Q: The target is a hypothetical protein from Thiomonas delicata, possibly just one domain of it: MNPRRVHKLMLDHFVEPPLTLDWAIVADGQGLRGSRLADGLRRHFGQDSLVIEVSRKEGAMLPTEDAMAYIEKHVLRGSIKIANRAFTAFYMVASNGVAGGWTMPGNHAAASSADGTAQGMLEAD

The starting minibinder is: MSEEELRKLGFKVAEAVVEVAEEEPGEFKKMVGYLVMGSKNLRKLAYEKLKDAVEKGDKEEVKKLLKELLKAVEEVESQ

A model of the two together, with the target as the first chain:
């Protein structure tokens, strides 16, 4: 996926984090702590493909297993926004070594817009 | 200040602010959020203002400066 498409998807569907998110340290004096960040992404997204925005001109869609290297390469440019394809789970990694994830399961409009016909109204069972 | 020095300062400041927010949640958590989502200029201002207090480990001065920064940021946001 090209960076302009990634940027458009993020403009349309990215849900801002709560200001009071429980941000965590994922860096040390050497830089990003790759294992902590990788574990956090895997726990938050599982095996999903991730939409990753670095800037208006830099972004990709990558499997979670490849995302860590991409994030580490680009994090110095600024905060990196991450979402699953359905735009129901989100993550942010800041250049200052702080990161966190949140969810928006009720982001039905984004799922409908992105995928077309699914109603997505499955009940709690 | 070089880009590398600013980046290292950013790590130190972020760690100190997260630590303060974990001890006294509430408004200090907001400042962590502003350091993540805010502009480069906001982050640079915050890092420069907090540098000496963070390097000295003066948590009380860090809290004081964070309250001043948070007040200033929210005044701009309320316009």
């Amino acid at each position: 996926m090209n960076p302009r498409r990634v940027h458009k998807l993020m403009l349309d569907h990215f849900v801002e984090p709560p200001l009071t998110l429980d941000w965590a340290i994922v860096a040390d004096g050497q830089g990003l702590r790759g294992s902590r960040l990788a574990d956090g992404l895997r726990r938050h997204f599982g095996q999903d493909s991730l939409v990753i925005e670095v800037s208006r001109k830099e972004g990709a869609m990558l499997p979670t297993e490849d995302a860590m290297a991409y994030i580490e390469k680009h994090v110095l440019r600024g905060s990196i926004k991450i979402a699953n394809r359905a735009f129901t789970a989100f993550y942010m990694v800041a250049s200052n070594g702080v990161a966190g994830g949140w969810t928006m399961p009720g982001n039905h409009a984004a799922a409908s817009s992105a995928d077309g016909t699914a109603q997505g109204m499955l009940e709690a069972d | 200040m070089s880009e590398e020095e600013l980046r290292k300062l950013g790590f130190k400041v972020a760690e100190a602010v997260v630590e303060v927010a974990e001890e006294e949640p509430g408004e200090f958590k907001k400042m962590v959020g502003y350091l993540v989502m805010g502009s480069k200029n906001l982050r640079k201002l915050a890092y420069e203002k907090l540098k000496d207090a963070v390097e000295k480990g003066d948590k009380e001065e860090v809290k004081k400066l964070l309250k001043e920064l948070l007040k200033a940021v929210e005044e701009v946001e309320s316009q």

A: Every structure and effect here is computed, and none has been confirmed by experiment.

Q: The first step is V36I. Binder V36, in helix 2, packs against target W23, M92, A94 and V98 and has a backbone hydrogen bond with S79. Is predicted binding lost?

A: Yes, it declines, and no reliable bound pose emerges. Isoleucine adds only one carbon, so valine may already fill the space available. The starting design remains the parent, the best so far, on which the next step builds.

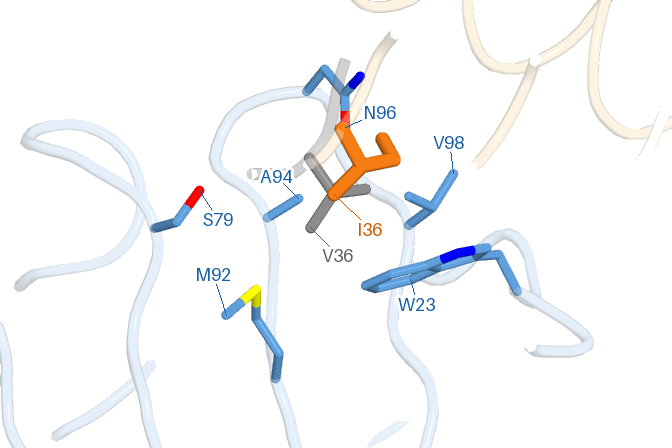
V36I near target W23, M92, A94 and V98, with the old side chain gray, the new one orange and target residues blue. Here and below, any dashes link polar atoms that lie close in one sampled model; some don't hold up in repeat predictions, and the text doesn't count them.

Q: Binder A14, in helix 1, rests on target N96, while K29, in helix 2, touches target T20 and forms a salt bridge with D22. Tell me if A14E with K29F compromises modelled binding.

A: Yes, severely, and the binder cannot be placed with confidence. Phenylalanine cannot pair with an aspartate, and glutamate may crowd the spot alanine occupied. Either mutation could be responsible.

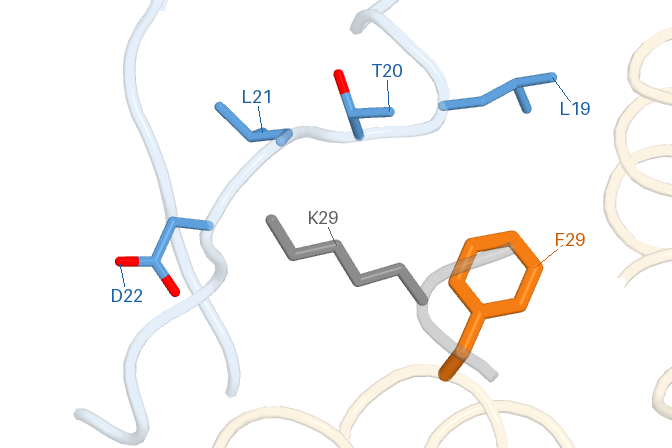
K29F beside target T20 and D22.

Q: Binder V18, in helix 1, contacts target I25, and V32, in helix 2, contacts target W23. Is V18W with V32W expected to enhance or reduce affinity?

A: It is expected to reduce it greatly, with no dependable pose. Two large, rigid rings replacing compact valines could hold the helices off the target, though their effects cannot be separated.

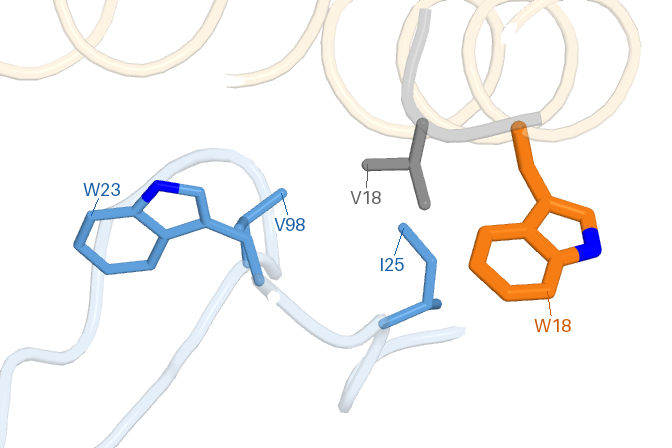
V18W overlaid on the parent's pose, near target W23, I25 and V98.

Q: In helix 2, V32 lies against target W23 and Y34 against target L19. Briefly: V32Y with Y34F, and predicted binding?

A: The pair impairs it and leaves the pose uncertain. Y34F removes only a hydroxyl, so the new ring at position 32 is the more obvious suspect, but neither mutation is tested alone.

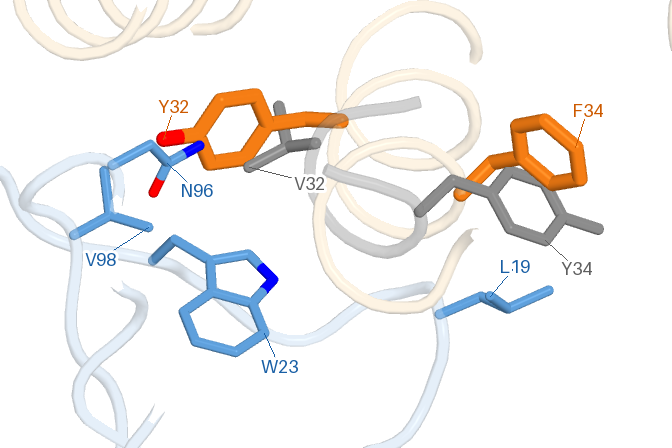
V32Y and Y34F with target L19 and W23.

Q: Next is V32R by itself, replacing that same valine on target W23. Should it be considered a predicted gain-of-binding variant?

A: Yes, it gains binding and becomes the parent. R32 still packs on target W23, and adds a salt bridge with D22 and a hydrogen bond to the L21 backbone. Its long, flexible chain seems able to lie along the ring while reaching polar partners. That apparently outweighs the loss of binder V36's contacts with target M92 and A94, and of binder Y47's hydrogen bond to target N96.

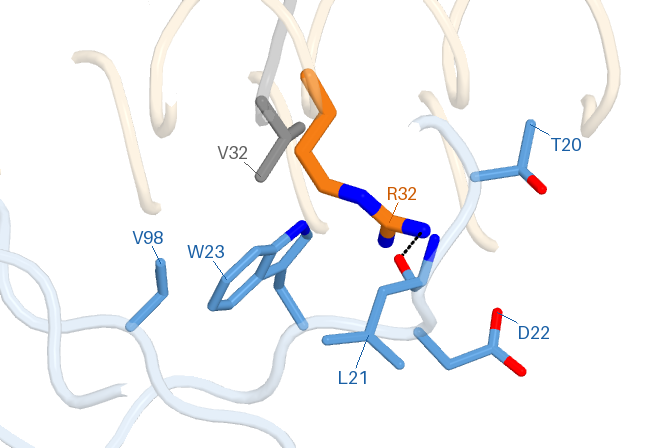
V32R with target L21, D22 and W23.

Q: Now V18L with G33A. Binder V18 sits on target I25, and G33, in helix 2, only grazes target L19 and W23. Does this variant outperform the parent in predicted binding?

A: No, it falls far short and yields no trustworthy pose. Both mutations add bulk facing the target, and this step cannot tell which matters.

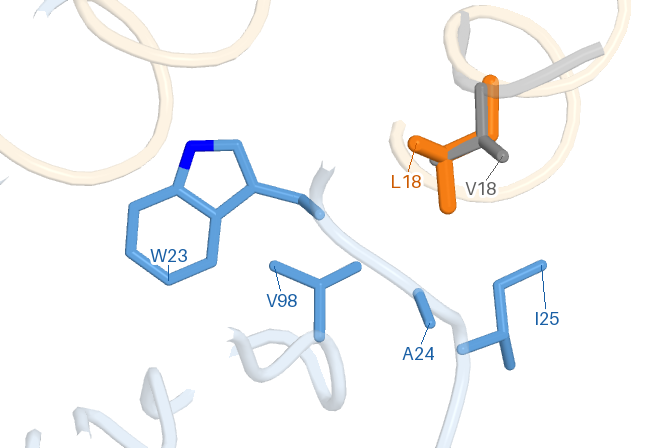
V18L near target W23, I25 and V98.

Q: Take G33A alone, at that glycine skimming target L19 and W23. Is modelled binding lost?

A: Yes, it drops steeply, again without a clear pose. G33A is therefore enough to cause a large loss, leaving the effect of V18L unknown. As this parent sits on the target, there may be no room for even a methyl group.

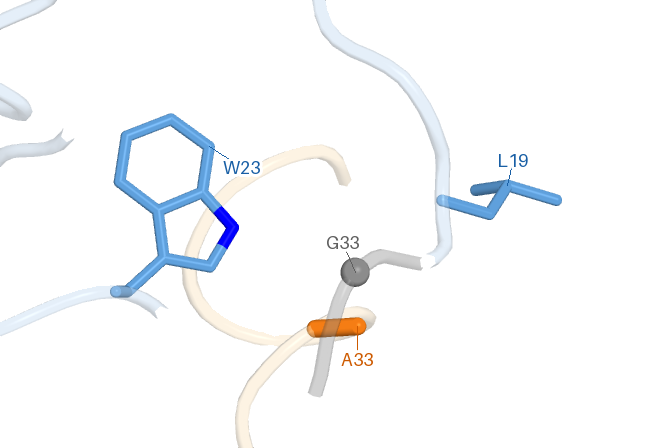
G33A between target L19 and W23.

Q: In helix 1, E15 and V18 both touch target I25, and E15 forms a salt bridge with target R33. Tell me if E15Q with V18I compromises predicted binding.

A: Yes, it is compromised. Both new residues touch target I25 and I18 also reaches V98, but neutral Q15 loses the salt bridge. Elsewhere, binder R32 gains packing on target D22, and binder M37 leaves target L19. The missing charge pair is a plausible cause, though V18I may contribute.

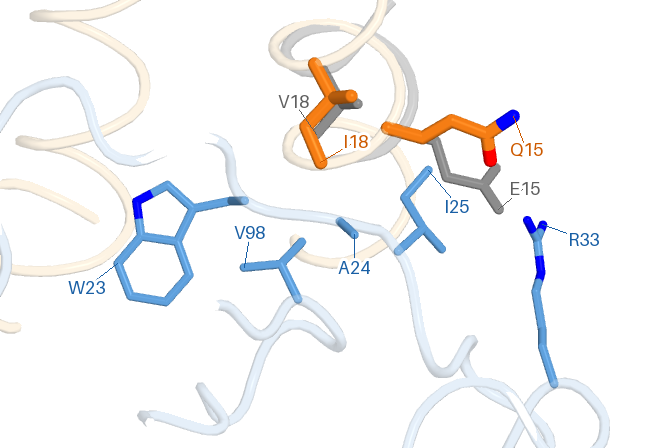
E15Q and V18I with target I25, R33 and V98.

Q: Binder R7, in helix 1, now hardly reaches target L76, while R32 engages target L21, D22 and W23. Is R7Q with R32L expected to be affinity-enhancing or affinity-reducing?

A: Expected to be enhancing, so both mutations enter the parent. Q7 packs on target L76 and hydrogen-bonds to the S95 backbone. L32 gives up arginine's polar contacts but keeps W23, a natural partner for a hydrophobic side chain. Binder V36 regains target A94 while losing V98, binder Y47 recovers its bond to target N96, and binder E15 stops packing on target I25. These shifts suggest a slightly reseated binder, and neither mutation can be credited alone.

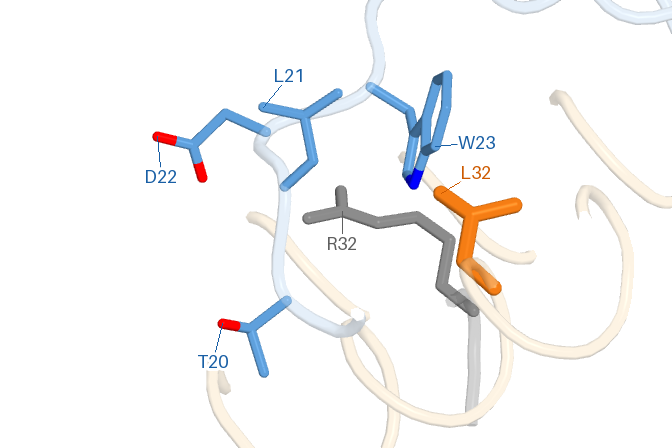
R32L beside target L21, D22 and W23.

Q: On this parent, G33 still only brushes target L19 and W23. Briefly: G33A and predicted binding?

A: It improves it and is carried forward. A33 packs on target L19, while binder M37 loses that contact. The mutation that was so costly alongside R7 and R32 helps alongside Q7 and L32. Perhaps the reseated binder leaves room for the methyl, letting alanine add packing and stabilize the helix. A verdict on one parent need not transfer to another.

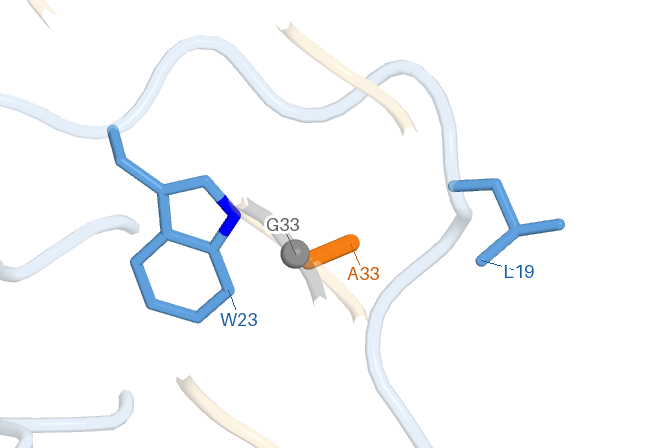
G33A with target L19 and W23.

Q: Binder L35, in helix 2, has only a marginal contact with target N96, as does R43, in helix 3, with target S95. Should L35P with R43M count as a predicted gain of binding?

A: No, it loses heavily, and no convincing pose is found. Proline lacks the backbone NH that a helix needs and could distort helix 2, which carries much of the interface. A contribution from R43M cannot be excluded.

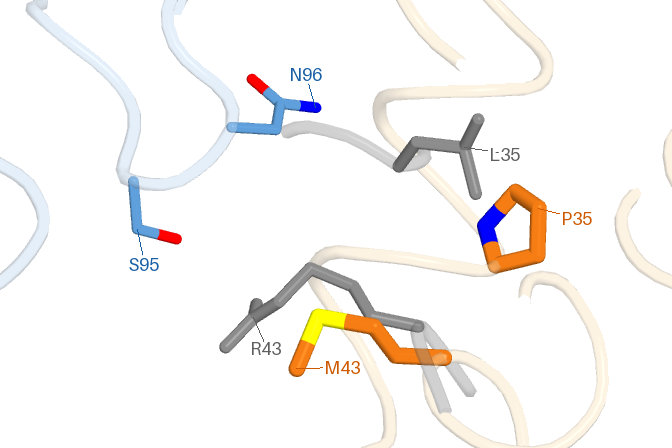
L35P and R43M overlaid on the parent's pose, near target S95 and N96.

Q: Binder F11, in helix 1, nestles among target A27, D28, G29, L76, N96 and G97, and V36 packs on target W23 and A94. Does F11R with V36S outperform the parent in modelled binding?

A: No, it underperforms badly, with no settled pose. Both mutations put polar groups where hydrophobic side chains pack, which probably gives up favorable burial, although their shares are unknown.

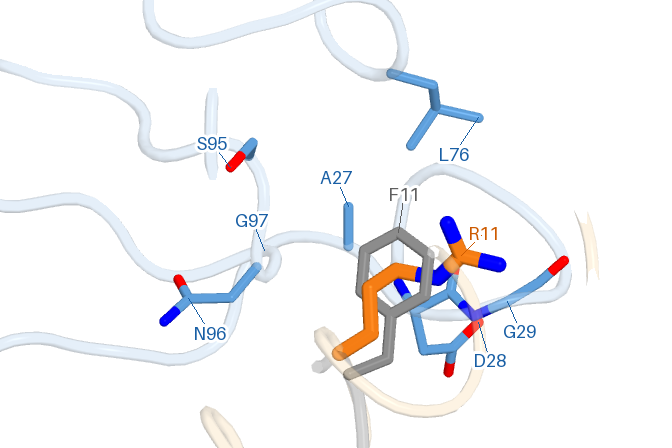
F11R overlaid on the parent's pose, among target A27, D28, G29, L76, N96 and G97.

Q: Binder V76, in helix 4, has no consistent contact with the target. Is predicted binding lost with V76A?

A: Yes, it declines. A76 has no consistent contact either, so the interface does not explain this. The smaller side chain might weaken the binder's own packing.

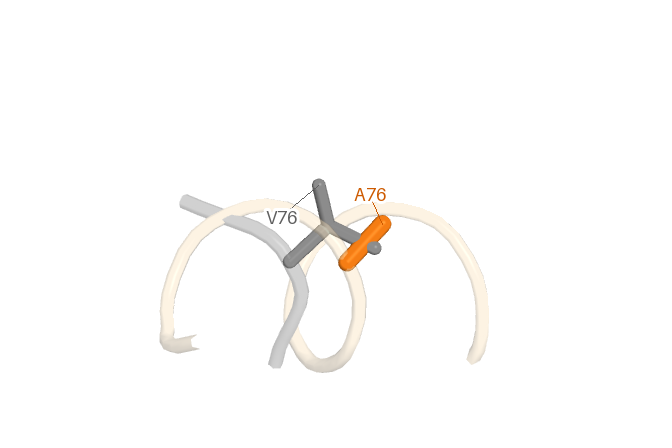
V76A, with no target residue close enough to draw.

Q: Binder M37, in helix 2, rests against target P17. Tell me if M37W compromises predicted binding.

A: Yes, greatly. Yet W37 touches target F14, E16, P17, K81 and M92 and hydrogen-bonds to E16, so the contacts alone do not explain the loss. The rigid ring may fit less comfortably than flexible methionine, and touching more residues is no guarantee of improvement.

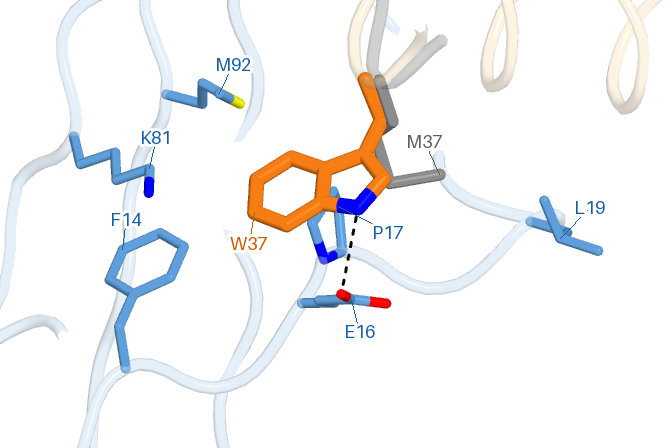
M37W among target F14, E16, P17, K81 and M92.

Q: Binder A53, in helix 3, makes no lasting target contact. Is A53P expected to enhance or reduce affinity?

A: Expected to do neither, so the parent stays. P53 also makes no lasting contact, and any distortion it causes presumably spares the binding face.

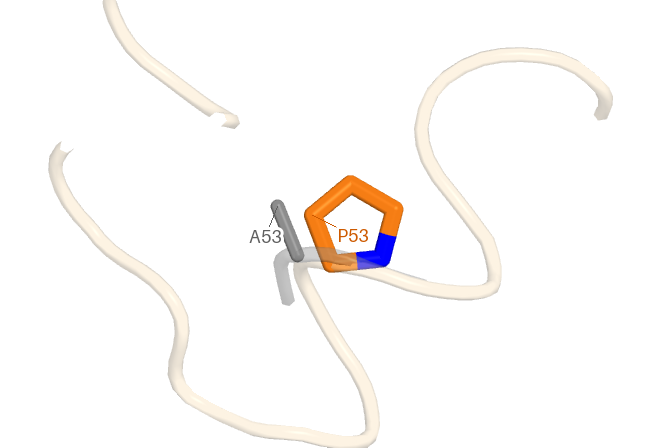
A53P, with no target residue near enough to show.

Q: Binder L32 lies on target W23. Briefly: L32T and modelled binding?

A: It impairs it sharply. T32 still touches W23, but binder F11 loses target L76 and binder E15 loses its salt bridge with target R33. Threonine is short and branches next to the backbone, like the original valine. Longer, flexible leucine and arginine may cover the ring better and help seat the whole binder.

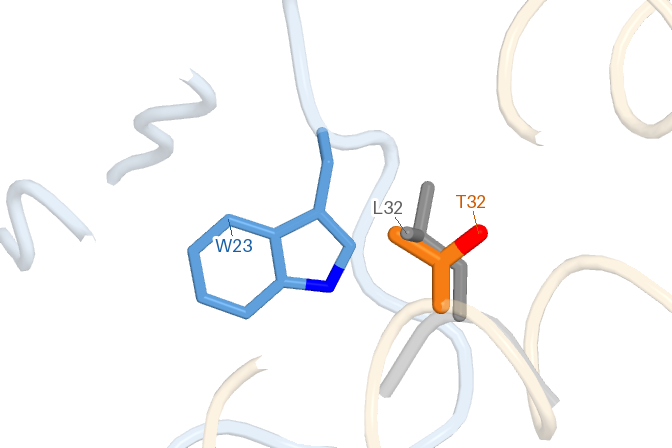
L32T against target W23.

Q: Binder A33 packs on target L19. Should A33D be considered a predicted gain-of-binding variant?

A: No, it loses a great deal, and the pose becomes unreliable. Aspartate likely forces extra bulk and a charge into a tight, hydrophobic spot where even alanine suits only one of the parents tried.

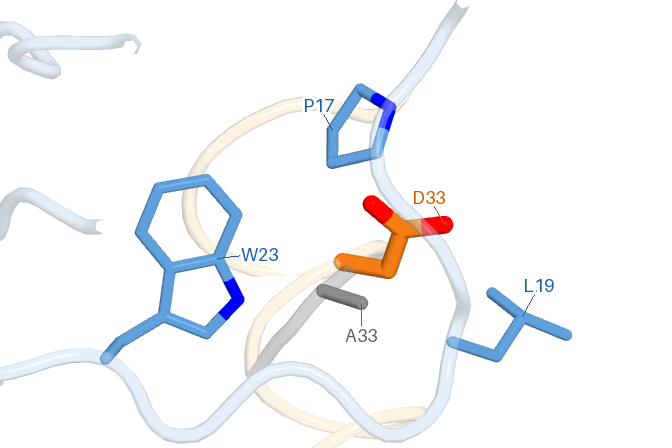
A33D overlaid on the parent's pose, near target P17, L19 and W23.

Q: Binder F11 contacts target A27 through G29, L76, N96 and G97, and A14 also touches N96. Does F11H with A14Q outperform the parent in predicted binding?

A: No, it does far worse, without a credible pose. Histidine keeps a ring but is smaller and more polar, and glutamine may crowd target N96. Either could account for the result.

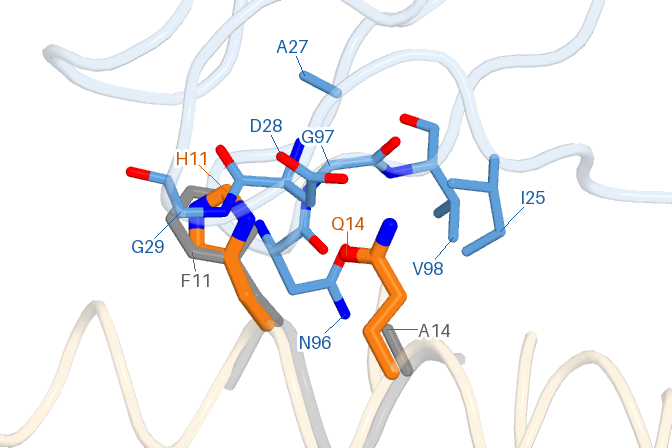
F11H and A14Q overlaid on the parent's pose, near target A27, G29, N96 and G97.

Q: Which design is best overall?

A: The one carrying R7Q, V32L and G33A relative to the start. It has a confidently modelled interface and far better predicted binding: MSEEELQKLGFKVAEAVVEVAEEEPGEFKKMLAYLVMGSKNLRKLAYEKLKDAVEKGDKEEVKKLLKELLKAVEEVESQ

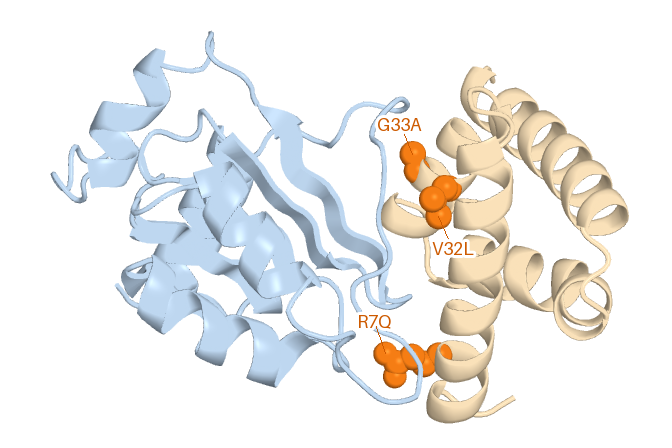
The final complex, with the target pale blue, the binder pale orange and side chains that differ from the start as orange spheres.

Q: What does this target want from a binder?

A: The predictions favor closely fitted hydrophobic side chains on two helices, edged by polar contacts. On binder helix 2, that means leucine at 32 on target W23, with arginine also beating valine there. It means alanine at 33 on target L19, provided Q7 and L32 are present, compact valine at 36 on target W23 and A94, and flexible methionine at 37 on target P17. Binder K30 and Y34 also cover target L19.

On helix 1, they favor phenylalanine at 11 between the target's A27 to G29 loop and N96 and G97, small alanine at 14 on target N96, and valine at 18 on target I25. Around this packing, binder Q7 hydrogen-bonds to the backbone of target L76 and S95, binder Y47 bonds to target N96, and binder E15 and K29 pair with target R33 and D22 respectively.

The predictions disfavor extra bulk at binder positions 36 and 37, threonine at 32 and aspartate at 33. On weaker evidence, from paired mutations, they also disfavor rings at 18 and 32, polar residues at 11 and 36, larger residues at 14, removal of either salt bridge, and proline within helix 2.